Client: The target is an FHA domain-containing protein from unclassified Acidobacteriota, possibly just one domain of it: MIVSCPKCQAKYKLEDKQFAGRPELNLRCTKCSTVFPVKAGAAAPAPAAKAPAGPPMPEATIVSKKGGALLLPADKRIALSVTQGPLKGQVFPFTKPRMVVGRTGADIAIEDPEVSRKHCAVEVKGDTALLVDLGSTNGTFVDEKRVETHALEHLSEFRVGGTTLMFTASKKE

The starting design is a 78-residue minibinder: VRRRIIRIIYRILEFLFNLLMYYFRRYKKAKRRLRKRRKGRKSKKYRRYKREAEFLERIIARILILMQALNEILAALA

Folding the sequences together gives this model.
């Protein structure tokens, strides 16, 4: 898709995979350093019938406005641990700031038939995380209440299917 | 030899998991007590339960580190 800087109208090409399931991204314009949001699935403005004869479209730098939540904290061990279900005792360390929990093809694979292929995601924000249900069939639960989004703190639990997971953010020593 | 080592690691993981759940249950109990006493944050009981919860958090973190290391060893042996 093609997006334009709101200040200098420089054009940039984005690939849909760069959204990584997010509804929007923040871009930094390489010409004027303006940071502006780009929404997933936004129609490109009609190709400018009158694009200035410009330099090759530079690759924009993706900038997150979510206060370092898109980067794993270097001083913390972030993990999901299974406290109940077929995989109890398993520890899944975070290797990237957003991990998908699901039955197959997910970043954290849960062998539980009641878990959807892409069930929920956990996006790390410093020492907390945002739990987001990804349209699961059986729902994502915190304290036995169905949630679409929920802020997880250190040692918070959530349930998907018959599997209970515990979020941890422990200081590295 | 390999099968014996794997069985030993599973027994250690089972012990560590039971230990984890014991301390995690105690942690949850301490947190419930703290929630009940949010208005009494100056009290000695509130501070005691807060220190207990912090101590339990440290123990739980160490157990999880050990469990993760053993899970990685099992993955390498599989």
């Amino acid at each position: 898709m093609i997006v334009s800087c709101p200040k200098c109208q420089a054009k940039y090409k984005l690939e849909d995979k760069q959204f990584a399931g997010r509804p929007e991204l923040n871009l930094r314009c390489t010409k004027c350093s303006t940071v502006f949001p780009v929404k997933a699935g936004a129609a490109a403005p009609a190709p400018a019938a009158k694009a200035p004869a410009g330099p090759p479209m530079p690759e924009a730098t993706i900038v997150s406005k979510k206060g370092g939540a898109l980067l794993l904290p270097a001083d913390k061990r972030i993990a999901l641990s299974v406290t109940q279900g077929p995989l109890k005792g398993q520890v899944f360390p975070f290797t990237k700031p957003r991990m998908v929990v699901g039955r197959t093809g997910a970043d954290i694979a849960i062998e539980d038939p009641e878990v959807s292929r892409k069930h929920c995601a956990v996006e790390v924000k410093g020492d907390t995380a945002l739990l987001v249900d990804l349209g699961s069939t059986n729902g994502t639960f915190v304290d036995e209440k169905r949630v679409e989004t929920h802020a997880l703190e250190h040692l918070s639990e959530f349930r998907v299917g018959g599997t209970t997971l515990m979020f941890t953010a422990s200081k590295k020593e | 030899v390999r099968r014996r080592i794997i069985r030993i690691i599973y027994r250690i993981l089972e012990f560590l998991f039971n230990l984890l759940m014991y301390y995690f249950r105690r942690y949850k109990k301490a947190k419930r007590r703290l929630r009940k006493r949010r208005k009494g944050r100056k009290s000695k009981k509130y501070r005691r339960y807060k220190r207990e919860a912090e101590f339990l958090e440290r123990i739980i973190a160490r157990i999880l580190i050990l469990m993760q290391a053993l899970n990685e060893i099992l993955a390498a042996l599989a």

Where does it sit?

Consultant: Its two helices lie across target strands carrying Arg77, Ser81 to Thr83, Gly89 to Val91, Pro93, Leu155, Glu157, Met166, Thr168 and Ser170, with Lys88 and His154 in loops. All structures and binding outcomes here are computed, not measured. Each design is compared with the parent sequence, the best so far.

Client: In the binder's first helix, Met21 rests on target Thr83 and Tyr27 on target Leu155. Would M21W with Y27W bind better or worse?

Consultant: Far worse, by prediction. No reliable pose emerges, and this design alone cannot show which change is responsible.

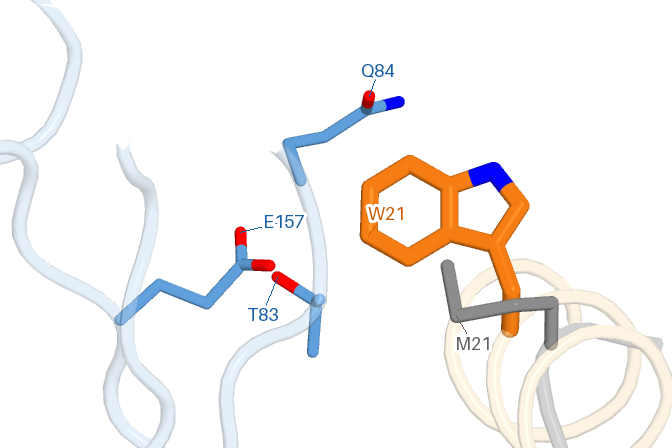
M21W near target Thr83, Gln84 and Glu157, with the old side chain gray, the new one orange and target residues blue. Throughout, dashed lines are the polar contacts of just the one model drawn; the text follows the consensus of the predictions, so the two can differ.

Client: Phe17, in the same helix, lies against target Thr83, Lys88 and Gly89. What should F17K do to binding?

Consultant: Probably weaken it greatly. The placement becomes uncertain, perhaps because a broad ring gives way to a positive charge beside the target's own lysine.

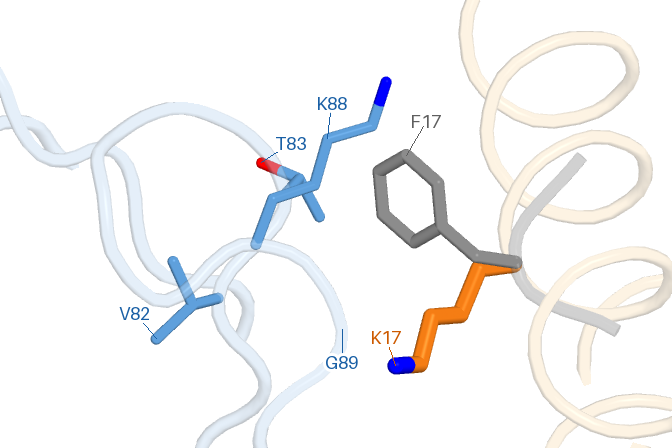
F17K beside target Thr83, Lys88 and Gly89.

Client: Glu57, in the second helix, touches target His154. How does E57K stack up?

Consultant: Behind the parent sequence in predicted binding, with no dependable pose. Reversing the charge may suit the histidine poorly, though that is only an inference.

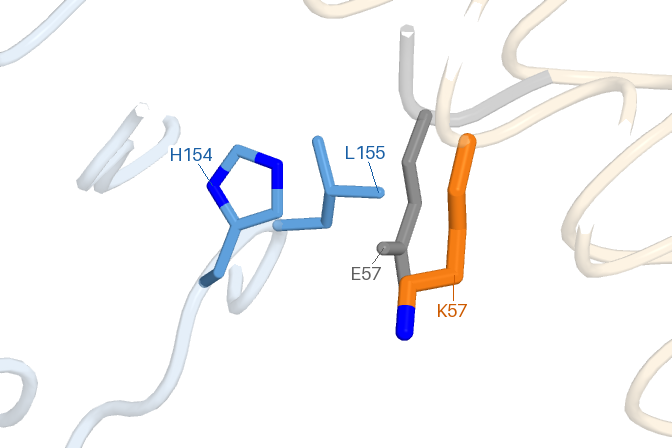
E57K near target His154 and Leu155.

Client: Further along, Leu64 nestles against target Met166 and Thr168. Does L64D make a weaker binder?

Consultant: Yes, weaker in the prediction. Asp64 hydrogen-bonds to target Ser81 and Thr168 but loses Met166, while binder Ile65 gains target Ser170 and binder Gln68 leaves target Pro93. The new bonds probably cannot repay burying a charge in place of a hydrophobic side chain.

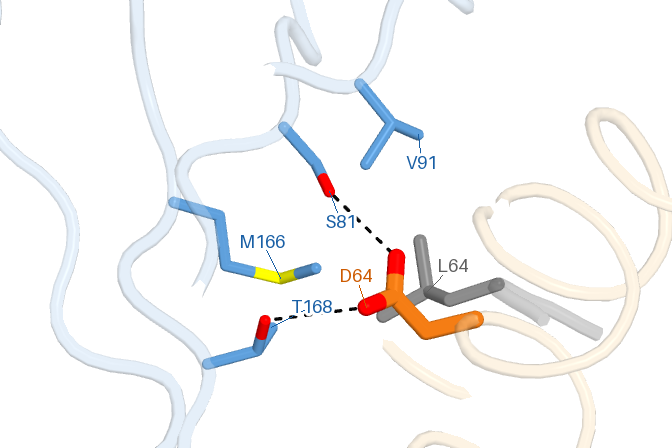
L64D among target Ser81, Met166 and Thr168.

Client: Gln68 covers target Val91 and Pro93. What affinity change is expected for Q68V?

Consultant: An expected decrease, and the pose is unresolved. Valine may be too short to span both residues, and it is less comfortable in a helix.

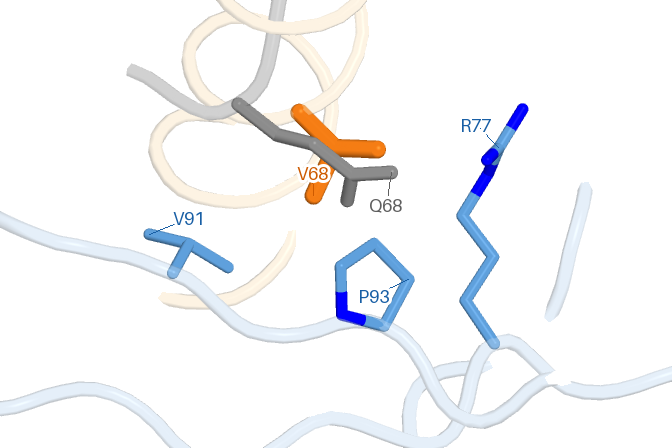
Q68V near target Val91 and Pro93.

Client: Back to Tyr27, on target Leu155. True or false: Y27W alone changes binding very little.

Consultant: False; predicted binding improves greatly, and this becomes the parent sequence. Trp27 keeps the leucine contact, and binder Asn71 gains a hydrogen bond to the backbone of target Val91. The larger ring may cover the leucine better and settle the whole binder. This also points to M21W as the trouble in the earlier pair.

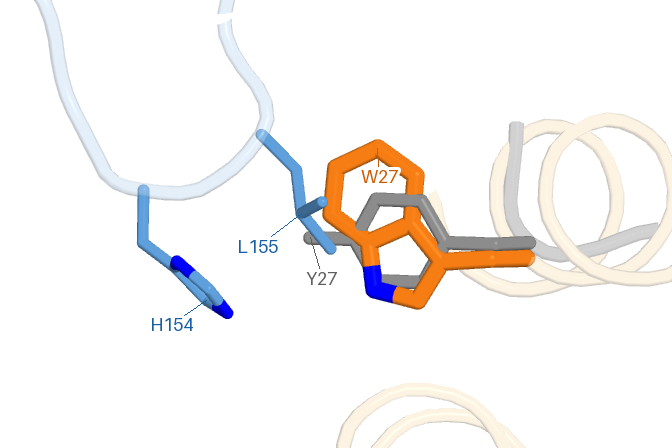
Y27W beside target His154 and Leu155.

Client: Val1, at the binder's tip, has no steady target contact, while Ile65 leans on target Arg77. Is V1S with I65L better or worse?

Consultant: Predicted to be better, so both join Trp27 in the parent sequence. Ser1 stays free and Leu65 still meets the arginine. Leucine generally suits helices better, but the contacts don't explain the gain, and neither change can be credited alone.

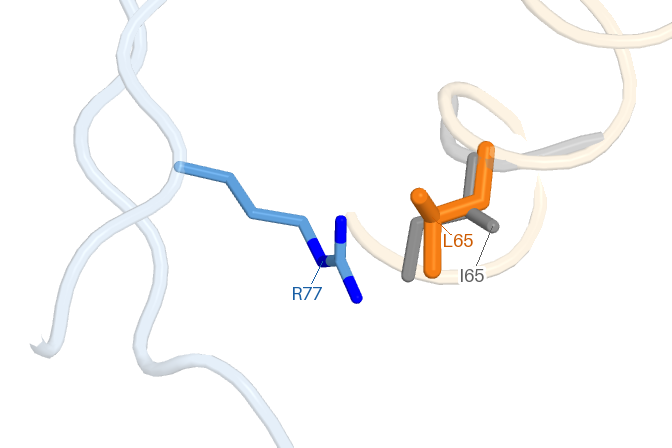
I65L beside target Arg77.

Client: In the first helix, Leu20 touches target Met166 and Lys28 forms a salt bridge with target Glu157. What would L20F with K28R do?

Consultant: Probably weaken binding. Phe20 adds target Thr83, but Arg28 hardly reaches Glu157. Binder Phe24 also loses target Leu155, and binder Leu64 loses Met166. Crowding by the ring, the lost bridge, or both could be responsible.

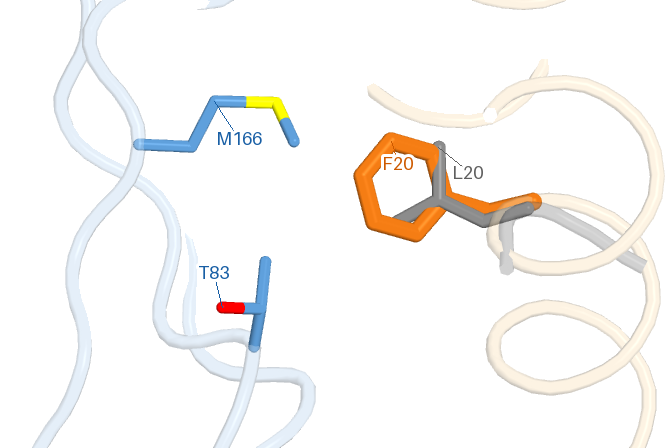
L20F near target Thr83 and Met166.

Client: Glu54 and Leu66, in the second helix, make no lasting target contact. How does E54R with L66E compare?

Consultant: Roughly level in predicted binding, and the parent sequence stays. Neither new residue engages the target, which probably explains the tolerance.

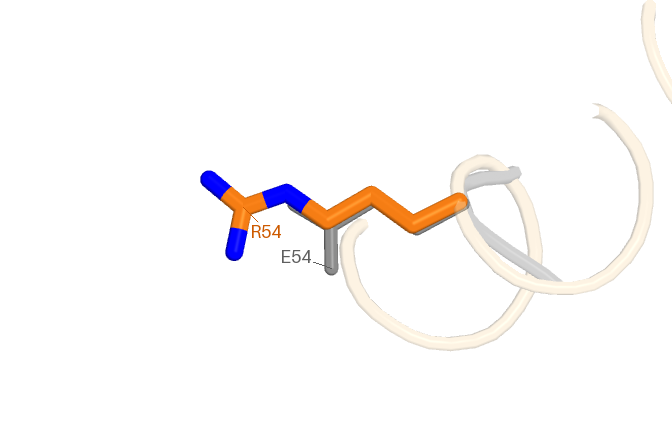
E54R, with no target residue close enough to draw.

Client: Met21 still rests on target Thr83. Does M21Y weaken binding?

Consultant: Yes, severely in the prediction, leaving no trustworthy pose. Together with the tryptophan result, this suggests the spot fits a slender, flexible chain better than a bulky ring.

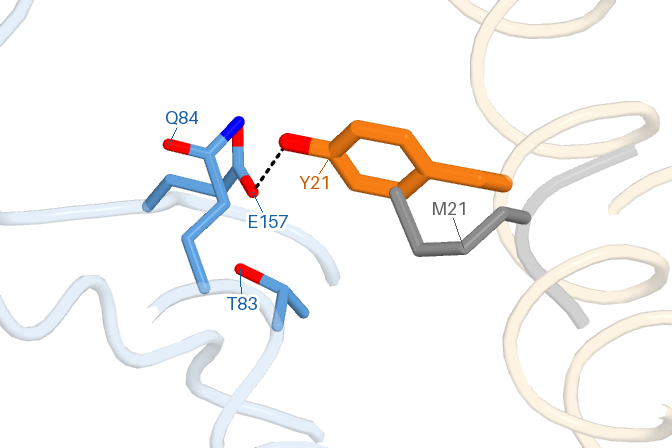
M21Y near target Thr83, Gln84 and Glu157.

Client: Phe24, in the first helix, spans target Leu155, Glu157 and Met166. What affinity change comes with F24D?

Consultant: A large predicted decrease, with no settled placement. Aspartate probably leaves the hydrophobic patch uncovered and may also repel the glutamate.

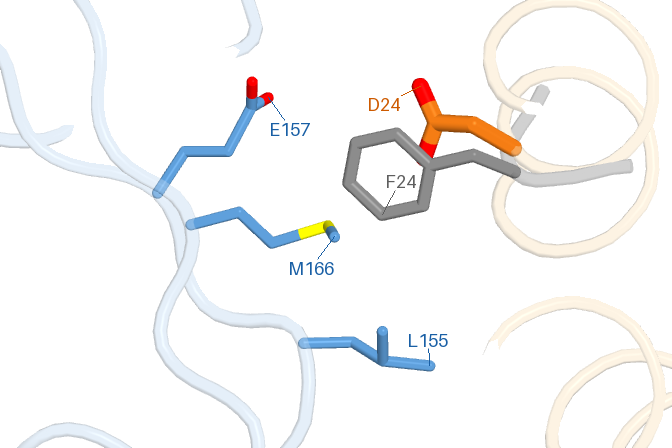
F24D laid onto the earlier design's pose, near target Leu155, Glu157 and Met166.

Client: Asn71, in the second helix, touches target Gln90 and hydrogen-bonds to the backbone of target Val91. True or false: N71Q changes little.

Consultant: True, as modelled, so the parent sequence keeps Asn71. Gln71 retains both interactions and also rests against Val91, which binder Met67 gains and binder Gln68 loses. Either amide seems able to do the job.

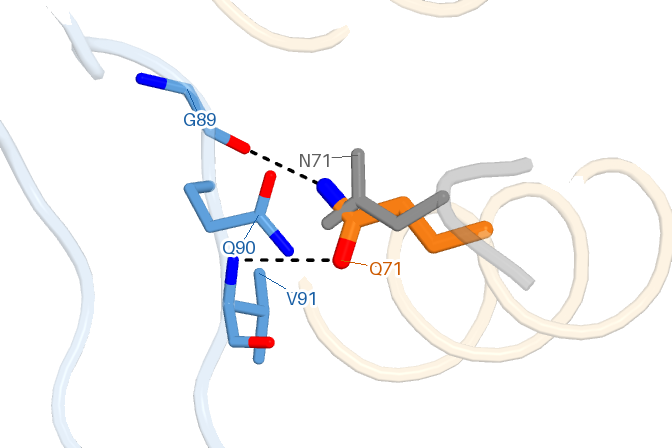
N71Q beside target Gln90 and Val91.

Client: With Met21 on target Thr83 and Leu64 on target Met166 and Thr168, would M21Q plus L64H be better or worse?

Consultant: Predicted to be much worse, without a convincing pose. Both make hydrophobic contact residues more polar, a plausible cause, but their shares cannot be separated.

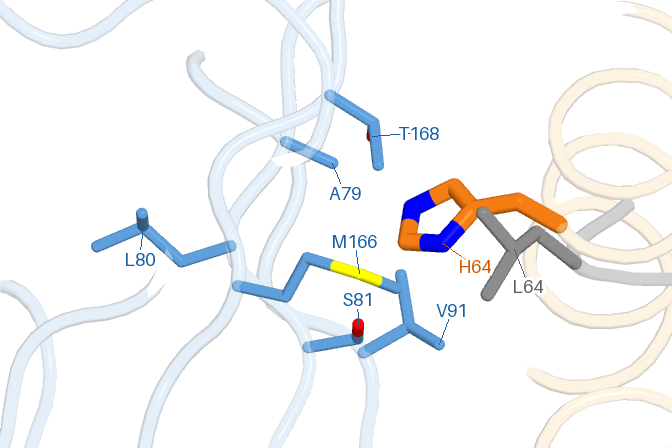
L64H among target Ser81, Val91, Met166 and Thr168.

Client: Returning to Phe17, against target Thr83, Lys88 and Gly89, what would F17D do?

Consultant: Probably weaken binding sharply; the pose is again uncertain. Both charges fare badly here, so losing the ring's flat, nonpolar surface likely matters more than the sign of the charge.

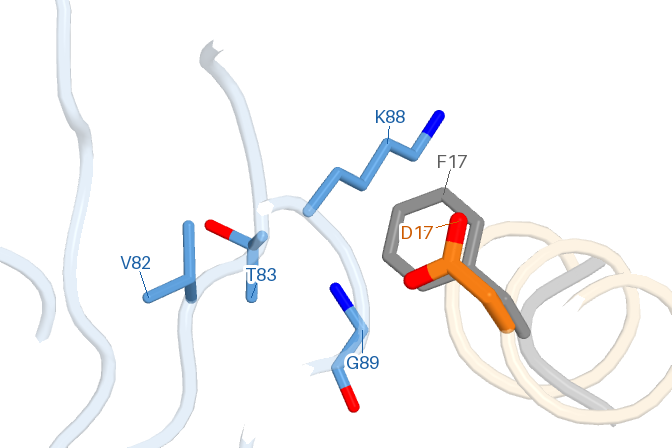
F17D beside target Thr83, Lys88 and Gly89.

Client: Ile60, in the second helix, presses on target Leu155. How does I60V stack up?

Consultant: Far behind in predicted binding. Val60 only grazes the leucine, and binder Asn71 loses both target Gln90 and its bond to the target's Val91 backbone. Removing one carbon apparently loosens the fit well along the helix.

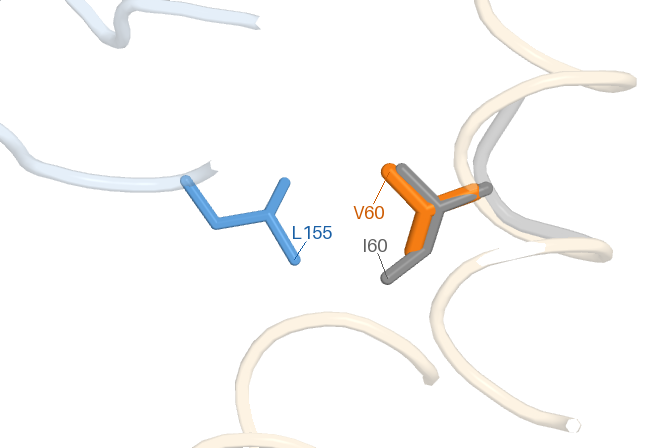
I60V beside target Leu155.

Client: Met67, in that helix, lies over target Gly89. Is M67V a weaker binder?

Consultant: Yes, much weaker by prediction, with no clear pose. Glycine has no side chain to offer, so the binder may need methionine's length to reach it.

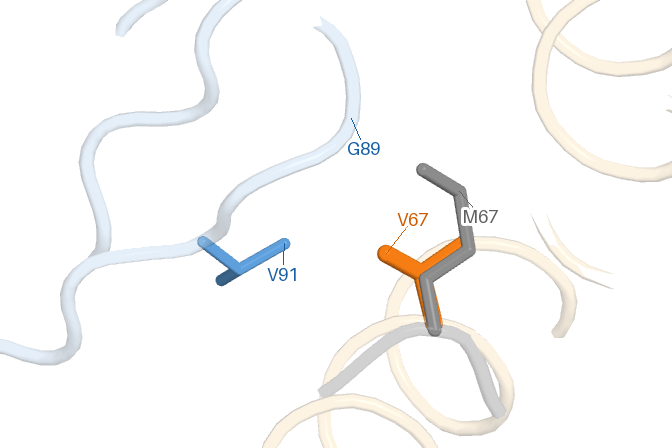
M67V near target Gly89 and Val91.

Client: Lys28 has its salt bridge to target Glu157. What affinity change is expected from K28H?

Consultant: A large predicted drop. His28 scarcely contacts the glutamate, probably because it is shorter and mostly uncharged. Arginine also missed the bridge in its paired design, so lysine's particular reach may matter as well as its charge.

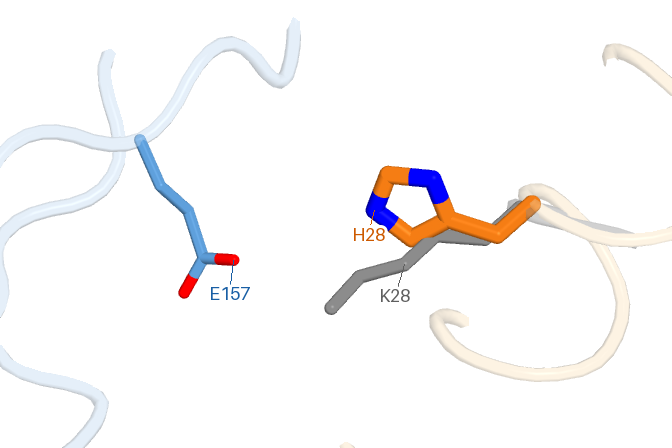
K28H beside target Glu157.

Client: Phe24 sits on target Leu155, Glu157 and Met166. True or false: F24R changes binding very little.

Consultant: False; predicted binding deteriorates greatly. Arg24 forms a salt bridge with Glu157 and keeps Met166, but loses Leu155. As with aspartate, a charged side chain seems a poor substitute for the ring's hydrophobic cover.

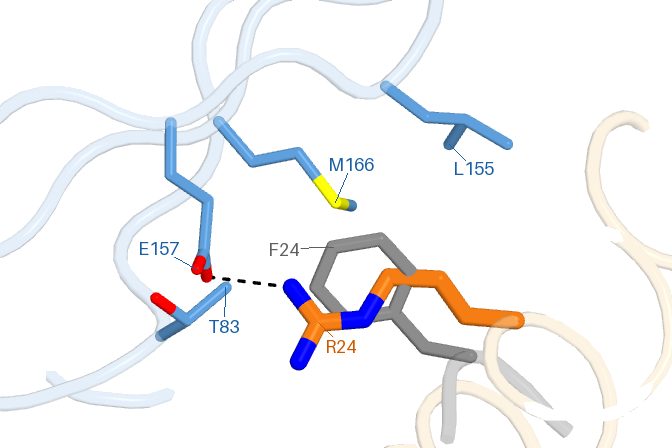
F24R among target Leu155, Glu157 and Met166.

Client: Which design is best overall?

Consultant: The one carrying V1S, Y27W and I65L, which has a confidently modelled interface and is predicted to bind far better than the start: SRRRIIRIIYRILEFLFNLLMYYFRRWKKAKRRLRKRRKGRKSKKYRRYKREAEFLERIIARILLLMQALNEILAALA

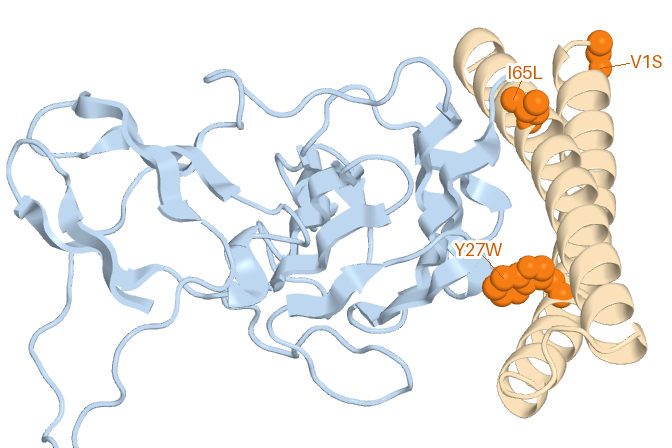
The final complex, with the target pale blue, the binder pale orange and side chains that differ from the start as orange spheres.

Client: What does this target want from a binder?

Consultant: The predictions favor close hydrophobic cover of its strands. Binder Phe24, Trp27 and Ile60 gather around target Leu155, with tryptophan preferred to tyrosine. Binder Leu20, Phe24 and Leu64 cover target Met166. Around target Thr83 and Gly89, they favor a ring at binder position 17 and flexible methionines at 21 and 67.

Polar residues have specific partners: binder Lys28 with target Glu157, binder Glu57 with target His154, binder Gln68 across target Val91 and Pro93, and either amide at binder position 71 with the Val91 backbone. Binder Leu65 meets target Arg77, though its benefit is known only in combination with Ser1.

On the binder, the predictions argue against charges at 17, 24 or 64, bulky rings at 21, valine at 60, 67 or 68, histidine at 28 and lysine at 57. Here, a new hydrogen bond or salt bridge does not appear to make up for lost hydrophobic packing.